# Fitting a nanobody to a Paenibacillus acetyl-CoA acetyltransferase

The surface this nanobody covers on acetyl-CoA acetyltransferase from Paenibacillus consists mostly of strands, with adjoining loops and a little helix. It mixes aliphatic, aromatic and charged side chains. All structures and outcomes here are computed, not measured.

Target sequence: MMNEPIQQQLQPLYQADPAMVQSVKSARDRVHDVARHCLNRPVRVHTMAGHVHEGVIVHVDDDHLYIRVTVHDQTRGFFNPLASAYAYNDVILPLVLYNLLAITLLYT

Starting nanobody: QLQLVESGGGLVQAGGSMRLSCAASGTISKYLMGWHRQAPGKQRELVAKIVFGDTDYDDSVKGRFTISRDNTKNTVYLQMNSLKVEDTAVYYCAAKEFGYDRKEYWGQGTQVTVSS

Numbering runs sequentially along each chain, without an antibody scheme. Each candidate makes substitutions in the binder and is compared with the best design so far.

## CDR2 and CDR3 on the target's strands

Q: Binder Phe52 rests on target Val58, His59 and Tyr66, Asp54 grazes target Asn40 and Val58, and Tyr100 covers target Val91 and Leu93. Is the interaction likely to be reinforced by phenylalanine 52 to aspartate, aspartate 54 to glycine and tyrosine 100 to asparagine?

A: No, it is predicted to be severely undermined, and no reliable binding arrangement emerges. Replacing two rings with small polar groups probably sacrifices hydrophobic packing.

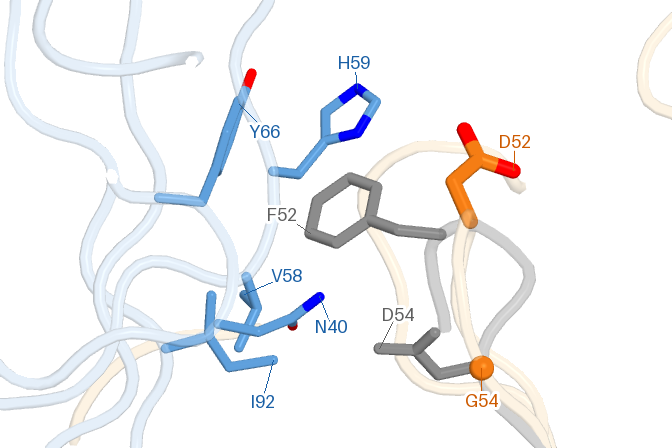
Phenylalanine 52 to aspartate and aspartate 54 to glycine, overlaid on the earlier pose, with old side chains gray, new ones orange and target Asn40, Val58, His59 and Tyr66 blue. Only one of the repeated predictions is pictured each time, with dashes for its possible hydrogen bonds; some don't hold up in repeat predictions, and the text doesn't count them.

Q: Binder Asp54 skims the surface, while Arg102 forms a salt bridge with target Asp73, hydrogen-bonds to the Asn89 backbone and touches Val91. Do aspartate 54 to threonine and arginine 102 to glutamine enhance affinity, reduce it or neither?

A: They are predicted to enhance it, and both are kept. The binder shifts, Thr54 has no lasting contact, and Gln102 retains only target Val91. These contacts do not explain the gain.

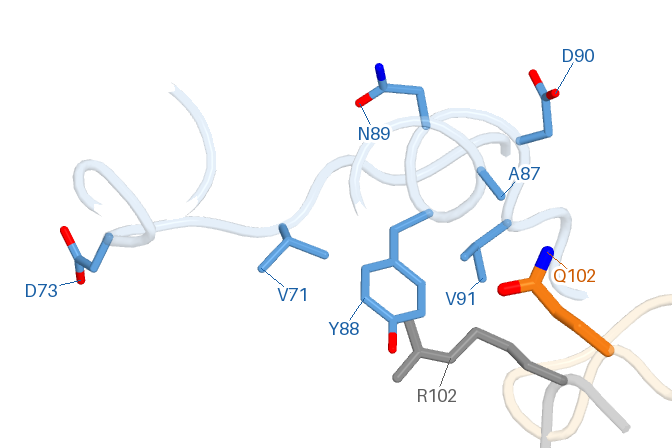
Arginine 102 to glutamine, near target Asp73, Asn89 and Val91.

Q: Binder Leu32 has no regular partner, Gly99 shares a backbone hydrogen bond with target Ile92, and Tyr100 covers target Val69, Val91 and Leu93. Would you expect leucine 32 to histidine, glycine 99 to tyrosine and tyrosine 100 to proline to destabilise the complex?

A: Yes, it is predicted to be less stable. In a shifted pose, His32 meets target Ile92, and Tyr99 keeps the backbone bond while taking over target Val91 and Leu93. Pro100 loses contact, and the relocated ring may be an incomplete replacement.

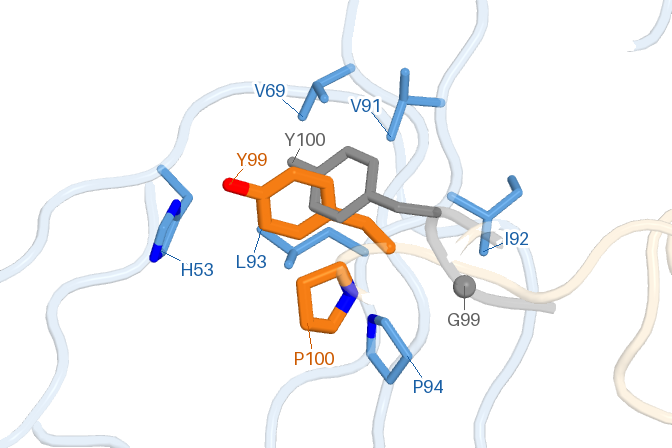
Glycine 99 to tyrosine and tyrosine 100 to proline, beside target Val69, Val91, Ile92 and Leu93.

Q: Binder Val51 touches target Ile92, Phe98 lies against target Tyr66, Ile92 and Pro94, and Tyr100 covers its aliphatic patch. Are valine 51 to alanine, phenylalanine 98 to tyrosine and tyrosine 100 to arginine likely to reinforce binding?

A: No, predicted binding is far weaker, with no dependable pose. Less bulk and more polarity probably suit these hydrophobic contacts poorly.

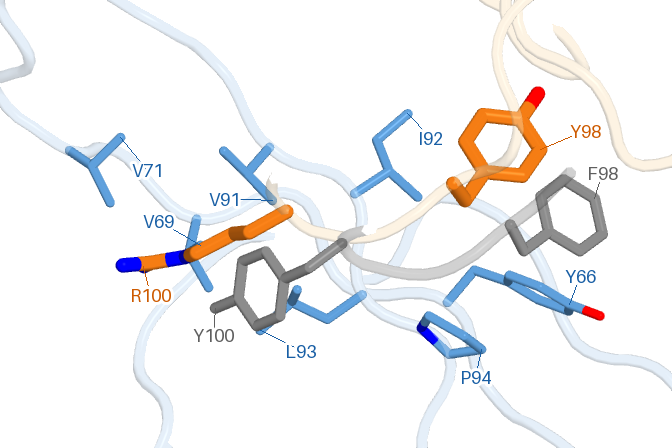
Tyrosine 100 to arginine and phenylalanine 98 to tyrosine, with target Tyr66, Val91, Leu93 and Pro94.

Q: Binder Lys96 just brushes target Ala87. How would you categorise the effect of lysine 96 to arginine on affinity?

A: It is predicted to be about neutral and is not kept. The pose moves and Arg96 only grazes target Asp90, apparently trading one marginal contact for another.

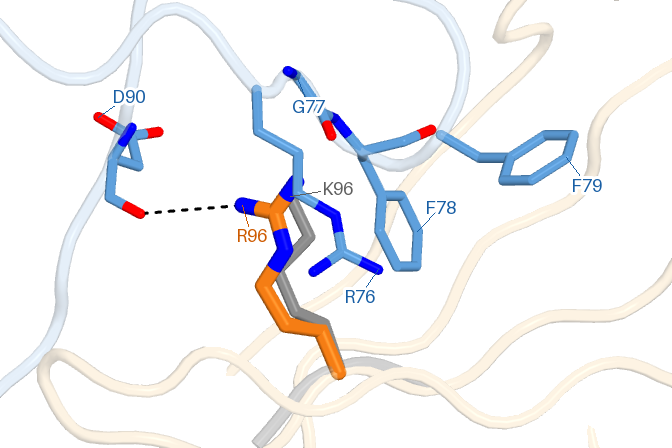
Lysine 96 to arginine, with the old binder overlaid on the new pose, near target Arg76, Phe78 and Asp90.

Q: Binder Phe52 and Phe98 both lean on target Tyr66, and Tyr100 on target Val69, Val91 and Leu93. Would phenylalanine 52 to tyrosine, phenylalanine 98 to tyrosine and tyrosine 100 to asparagine destabilise the complex?

A: Yes, greatly, according to the prediction, which cannot place the binder reliably. Losing the ring at 100 or burying a hydroxyl at 98 could be responsible.

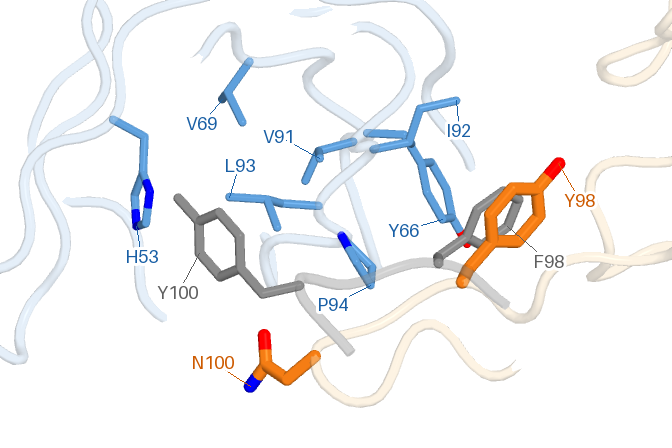
Phenylalanine 98 to tyrosine and tyrosine 100 to asparagine, overlaid on the earlier pose, with target Tyr66, Val91 and Leu93.

## Around target Tyr88 and Arg68

Q: Binder Glu104 makes no lasting contact with the target. Is glutamate 104 to proline likely to reinforce the interaction?

A: Yes, the modelled interaction is stronger, and the proline stays. The binder repositions, bringing Pro104 against target Tyr88 while Gln102 leaves target Val91. Proline often sits well on aromatic rings, and it may also stiffen CDR3.

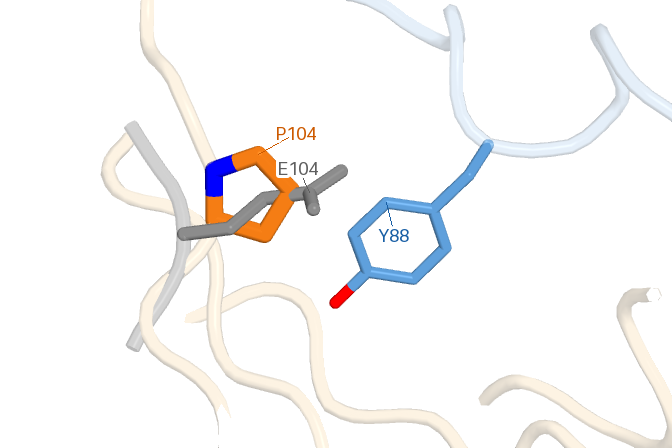
Glutamate 104 to proline, beside target Tyr88.

Q: Binder Leu32, in CDR1, now touches target Tyr88. Is leucine 32 to serine affinity-enhancing, affinity-reducing or affinity-neutral?

A: Roughly affinity-neutral in the prediction, so leucine remains. Ser32 brushes target Ile92, and binder Leu46 also comes off target Tyr88. The leucine's packing seems dispensable.

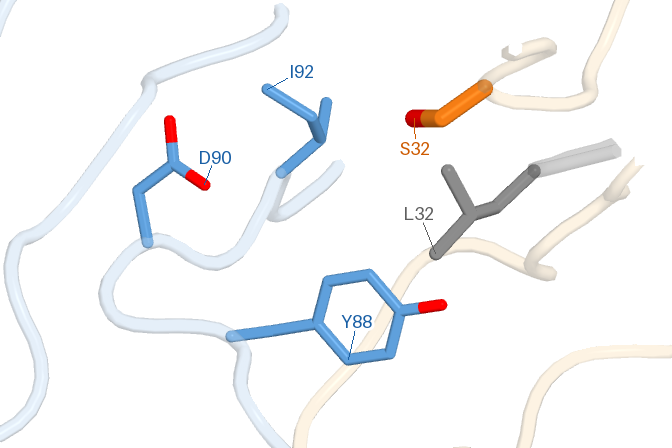
Leucine 32 to serine, with target Tyr88, Asp90 and Ile92.

Q: Binder Leu32 meets target Tyr88, Gly53 has no regular partner, and Thr54 skims target Asn40, Val58 and Arg68. Would you expect leucine 32 to glutamate, glycine 53 to glutamate and threonine 54 to serine to destabilise the complex?

A: No, it is predicted to be stabilised, and all three carry forward. In an adjusted pose, Glu32 forms a salt bridge with target Arg68, Glu53 hydrogen-bonds to target His59, and Ser54 sits against target Val58. Together these plausibly outweigh the approach of binder Lys49 to the like-charged Arg68.

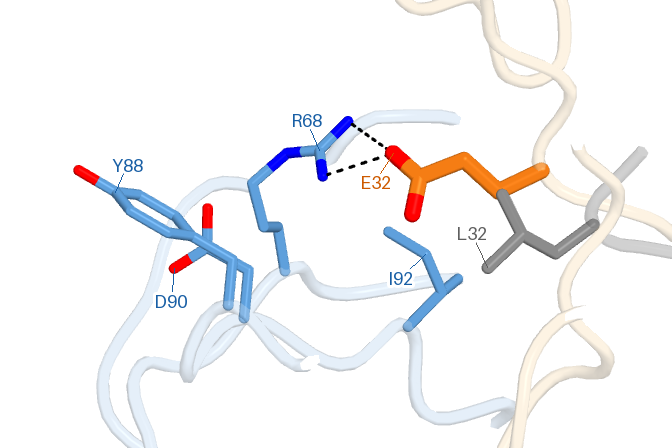
Leucine 32 to glutamate, with target Arg68, Tyr88 and Asp90.

Q: Binder Glu32 pairs with target Arg68, Glu53 bonds to target His59, and Pro104 now grazes target Tyr86. Is binding likely to be reinforced by glutamate 32 to asparagine, glutamate 53 to aspartate and proline 104 to glutamate?

A: No, predicted binding falls sharply. The pose changes, Asn32 only skims target Ile92, and Asp53 and Glu104 find no steady partners. Binder Lys49 also loses a salt bridge to target Asp90, so lost charge pairing is a likely contributor.

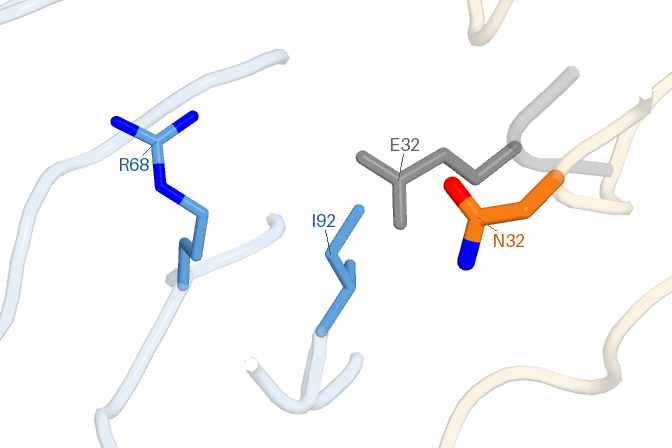
Glutamate 32 to asparagine, near target Arg68 and Ile92.

## CDR2 against target His59 and Tyr66

Q: Binder Phe52 lies against target His59 and Tyr66. Does phenylalanine 52 to serine enhance affinity, reduce it or leave it alone?

A: It greatly reduces predicted affinity. Ser52 touches and hydrogen-bonds to target His59 but loses Tyr66. One hydrogen bond apparently cannot replace a broad ring.

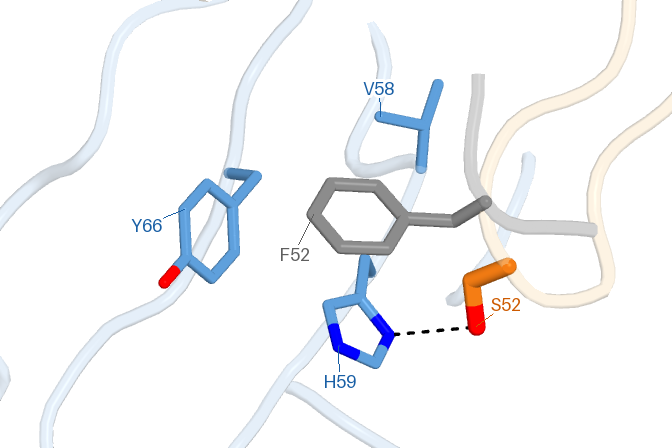
Phenylalanine 52 to serine, with target Val58, His59 and Tyr66.

Q: Binder Phe52 holds those two rings, Ser54 touches target Val58, and Tyr100 spans target Val69, Val71, Val91 and Leu93. Would phenylalanine 52 to tryptophan, serine 54 to lysine and tyrosine 100 to phenylalanine destabilise the complex?

A: Yes, computed stability drops. Trp52 makes wider contact, but Lys54 approaches the positive target Arg68, and Phe100 keeps only target Val91 and Leu93. The shifted binder loses its salt bridges to target Arg68 and Asp90, perhaps through repulsion or the bulkier ring.

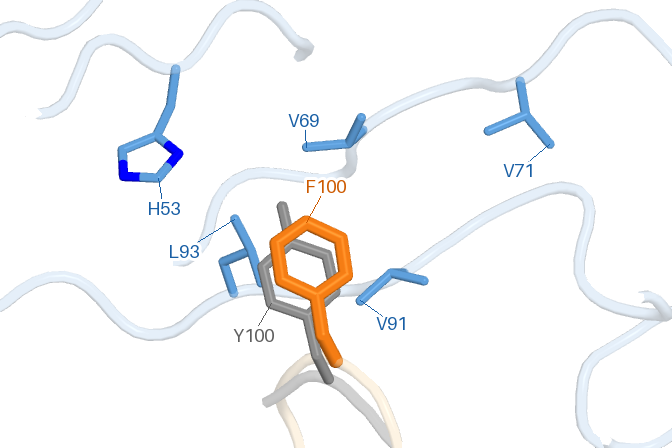
Tyrosine 100 to phenylalanine, with target Val69, Val71, Val91 and Leu93.

Q: Is phenylalanine 52 to leucine, at the same contact with target His59 and Tyr66, likely to reinforce the interaction?

A: No, it is predicted to be badly undermined. Leu52 reaches both partners, yet the binder moves and its salt bridges to target Arg68 and Asp90 break. The site seems to need a flat ring as well as hydrophobicity.

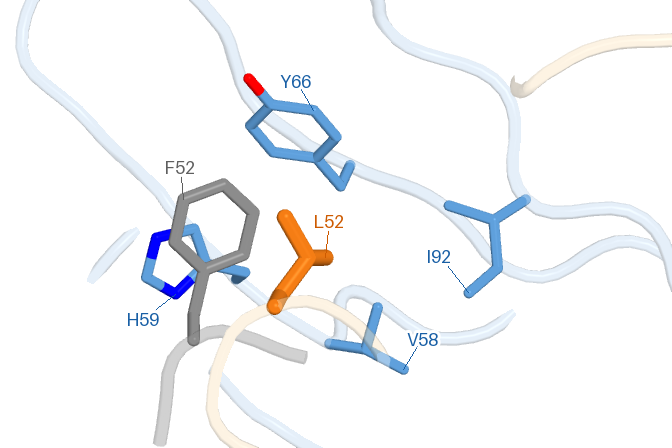
Phenylalanine 52 to leucine, with target His59, Tyr66 and Ile92.

## Target Asp90 and the neighbouring strands

Q: Binder Lys96 hydrogen-bonds to the backbone of target Asp90, while binder Tyr31 and Lys103 lack steady contacts. How would you categorise tyrosine 31 to lysine, lysine 96 to arginine and lysine 103 to glutamate?

A: They are predicted to be affinity-enhancing, and all are kept. Arg96 retains the backbone bond, adds a salt bridge to target Asp90 and lies against target Tyr88. Binder Lys31 and Glu103 remain unengaged. Arginine was neutral earlier, so it may benefit from the changed surroundings, though its companions could also contribute.

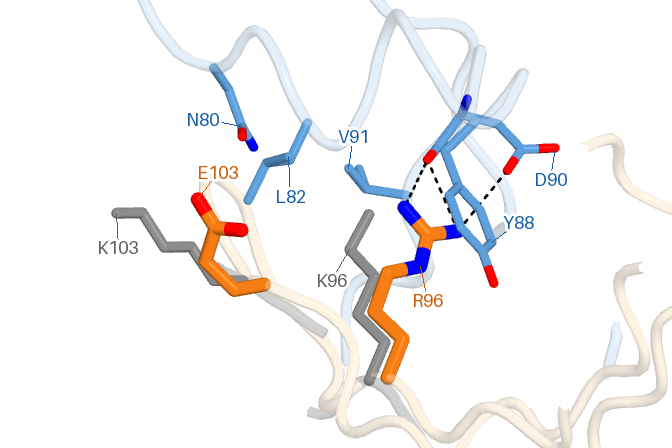
Lysine 96 to arginine and lysine 103 to glutamate, near target Tyr88 and Asp90.

Q: Binder Phe52 still meets target His59 and Tyr66, and binder Gln102 has no regular partner. Would you expect phenylalanine 52 to methionine and glutamine 102 to leucine to destabilise the complex?

A: Yes, a large loss is predicted. Leu102 gains target Arg76, Val91 and a backbone bond to Tyr88, but Met52 loses target Tyr66 and Tyr100 leaves target Val91. The missing ring at 52 is again the likely cause.

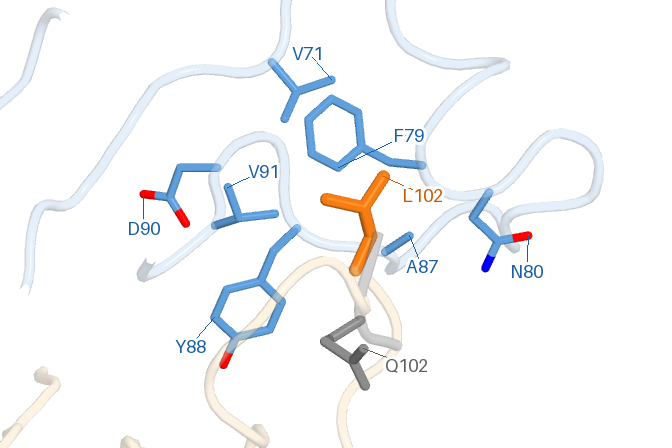
Glutamine 102 to leucine, with the old binder overlaid on the new pose, near target Tyr88 and Val91.

Q: Binder Lys49 pairs with target Asp90 close to target Arg68, and Phe52 touches target His59 and Tyr66. Are lysine 49 to arginine and phenylalanine 52 to tyrosine likely to reinforce binding?

A: No, predicted binding stays about the same, and neither is adopted. Arg49 keeps the salt bridge and also touches target Arg68, while Tyr52 keeps both partners. Preserving the charge and the ring probably explains the tolerance.

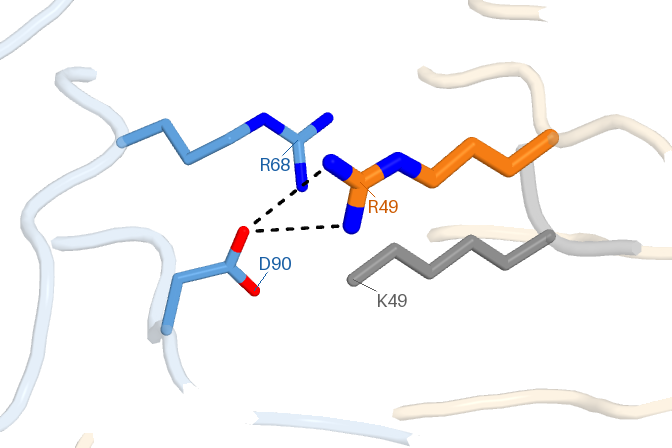
Lysine 49 to arginine, with target Arg68 and Asp90.

Q: Binder Phe52 meets target His59 and Tyr66, Phe98 covers target Tyr66, Ile92 and Pro94, and Gly99 bonds to the target's Ile92 backbone. Which affinity category fits phenylalanine 52 to isoleucine, phenylalanine 98 to lysine and glycine 99 to alanine?

A: Strongly affinity-reducing by prediction, with no trustworthy pose. Removing both rings from target Tyr66 and bringing a charge to a hydrophobic patch probably dismantles the central packing.

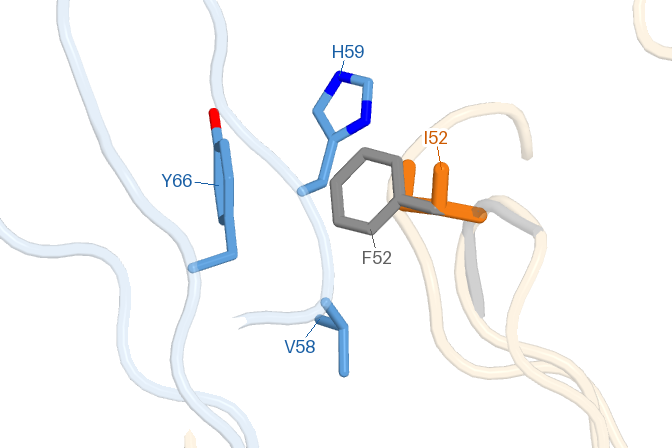
Phenylalanine 52 to isoleucine, overlaid on the earlier pose, with target Val58, His59 and Tyr66.

## The whole interface

The best design overall carries Lys31, Glu32, Glu53, Ser54, Arg96, Gln102, Glu103 and Pro104. It is predicted to bind far better than the starting nanobody, with a confidently modelled interface.

Final nanobody: QLQLVESGGGLVQAGGSMRLSCAASGTISKKEMGWHRQAPGKQRELVAKIVFESTDYDDSVKGRFTISRDNTKNTVYLQMNSLKVEDTAVYYCAAREFGYDQEPYWGQGTQVTVSS

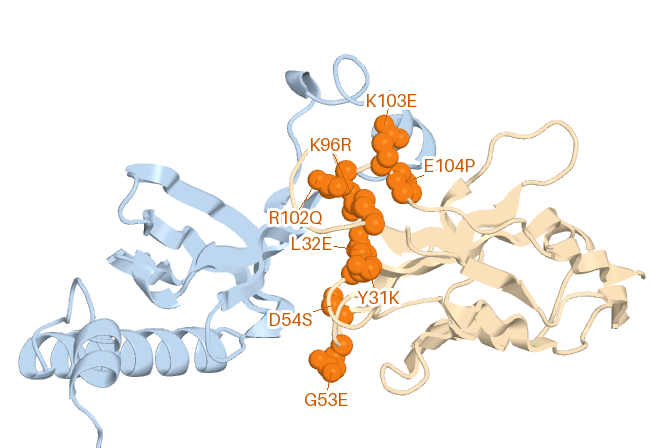
The final complex, with the target pale blue, the binder pale orange and side chains that differ from the start as orange spheres.

The predictions favor three aromatic anchors on the binder: position 52 on target His59 and Tyr66, Phe98 on target Tyr66, Ile92 and Pro94, and Tyr100 on target Val91 and Leu93. Between the last two, Gly99 pairs with the target's Ile92 backbone. The evidence is firmest at 52, where phenylalanine is favored and tyrosine appears tolerated. Positions 98 to 100 change only alongside others, so their individual importance is inferred.

Around these anchors, the predictions favor glutamate at 32 facing target Arg68, positive side chains at 49 and 96 facing target Asp90, and proline at 104 on target Tyr88. They argue against non-aromatic residues at 52 and, less certainly, against removing the rings at 98 and 100 or placing a positive charge at 54 beside target Arg68.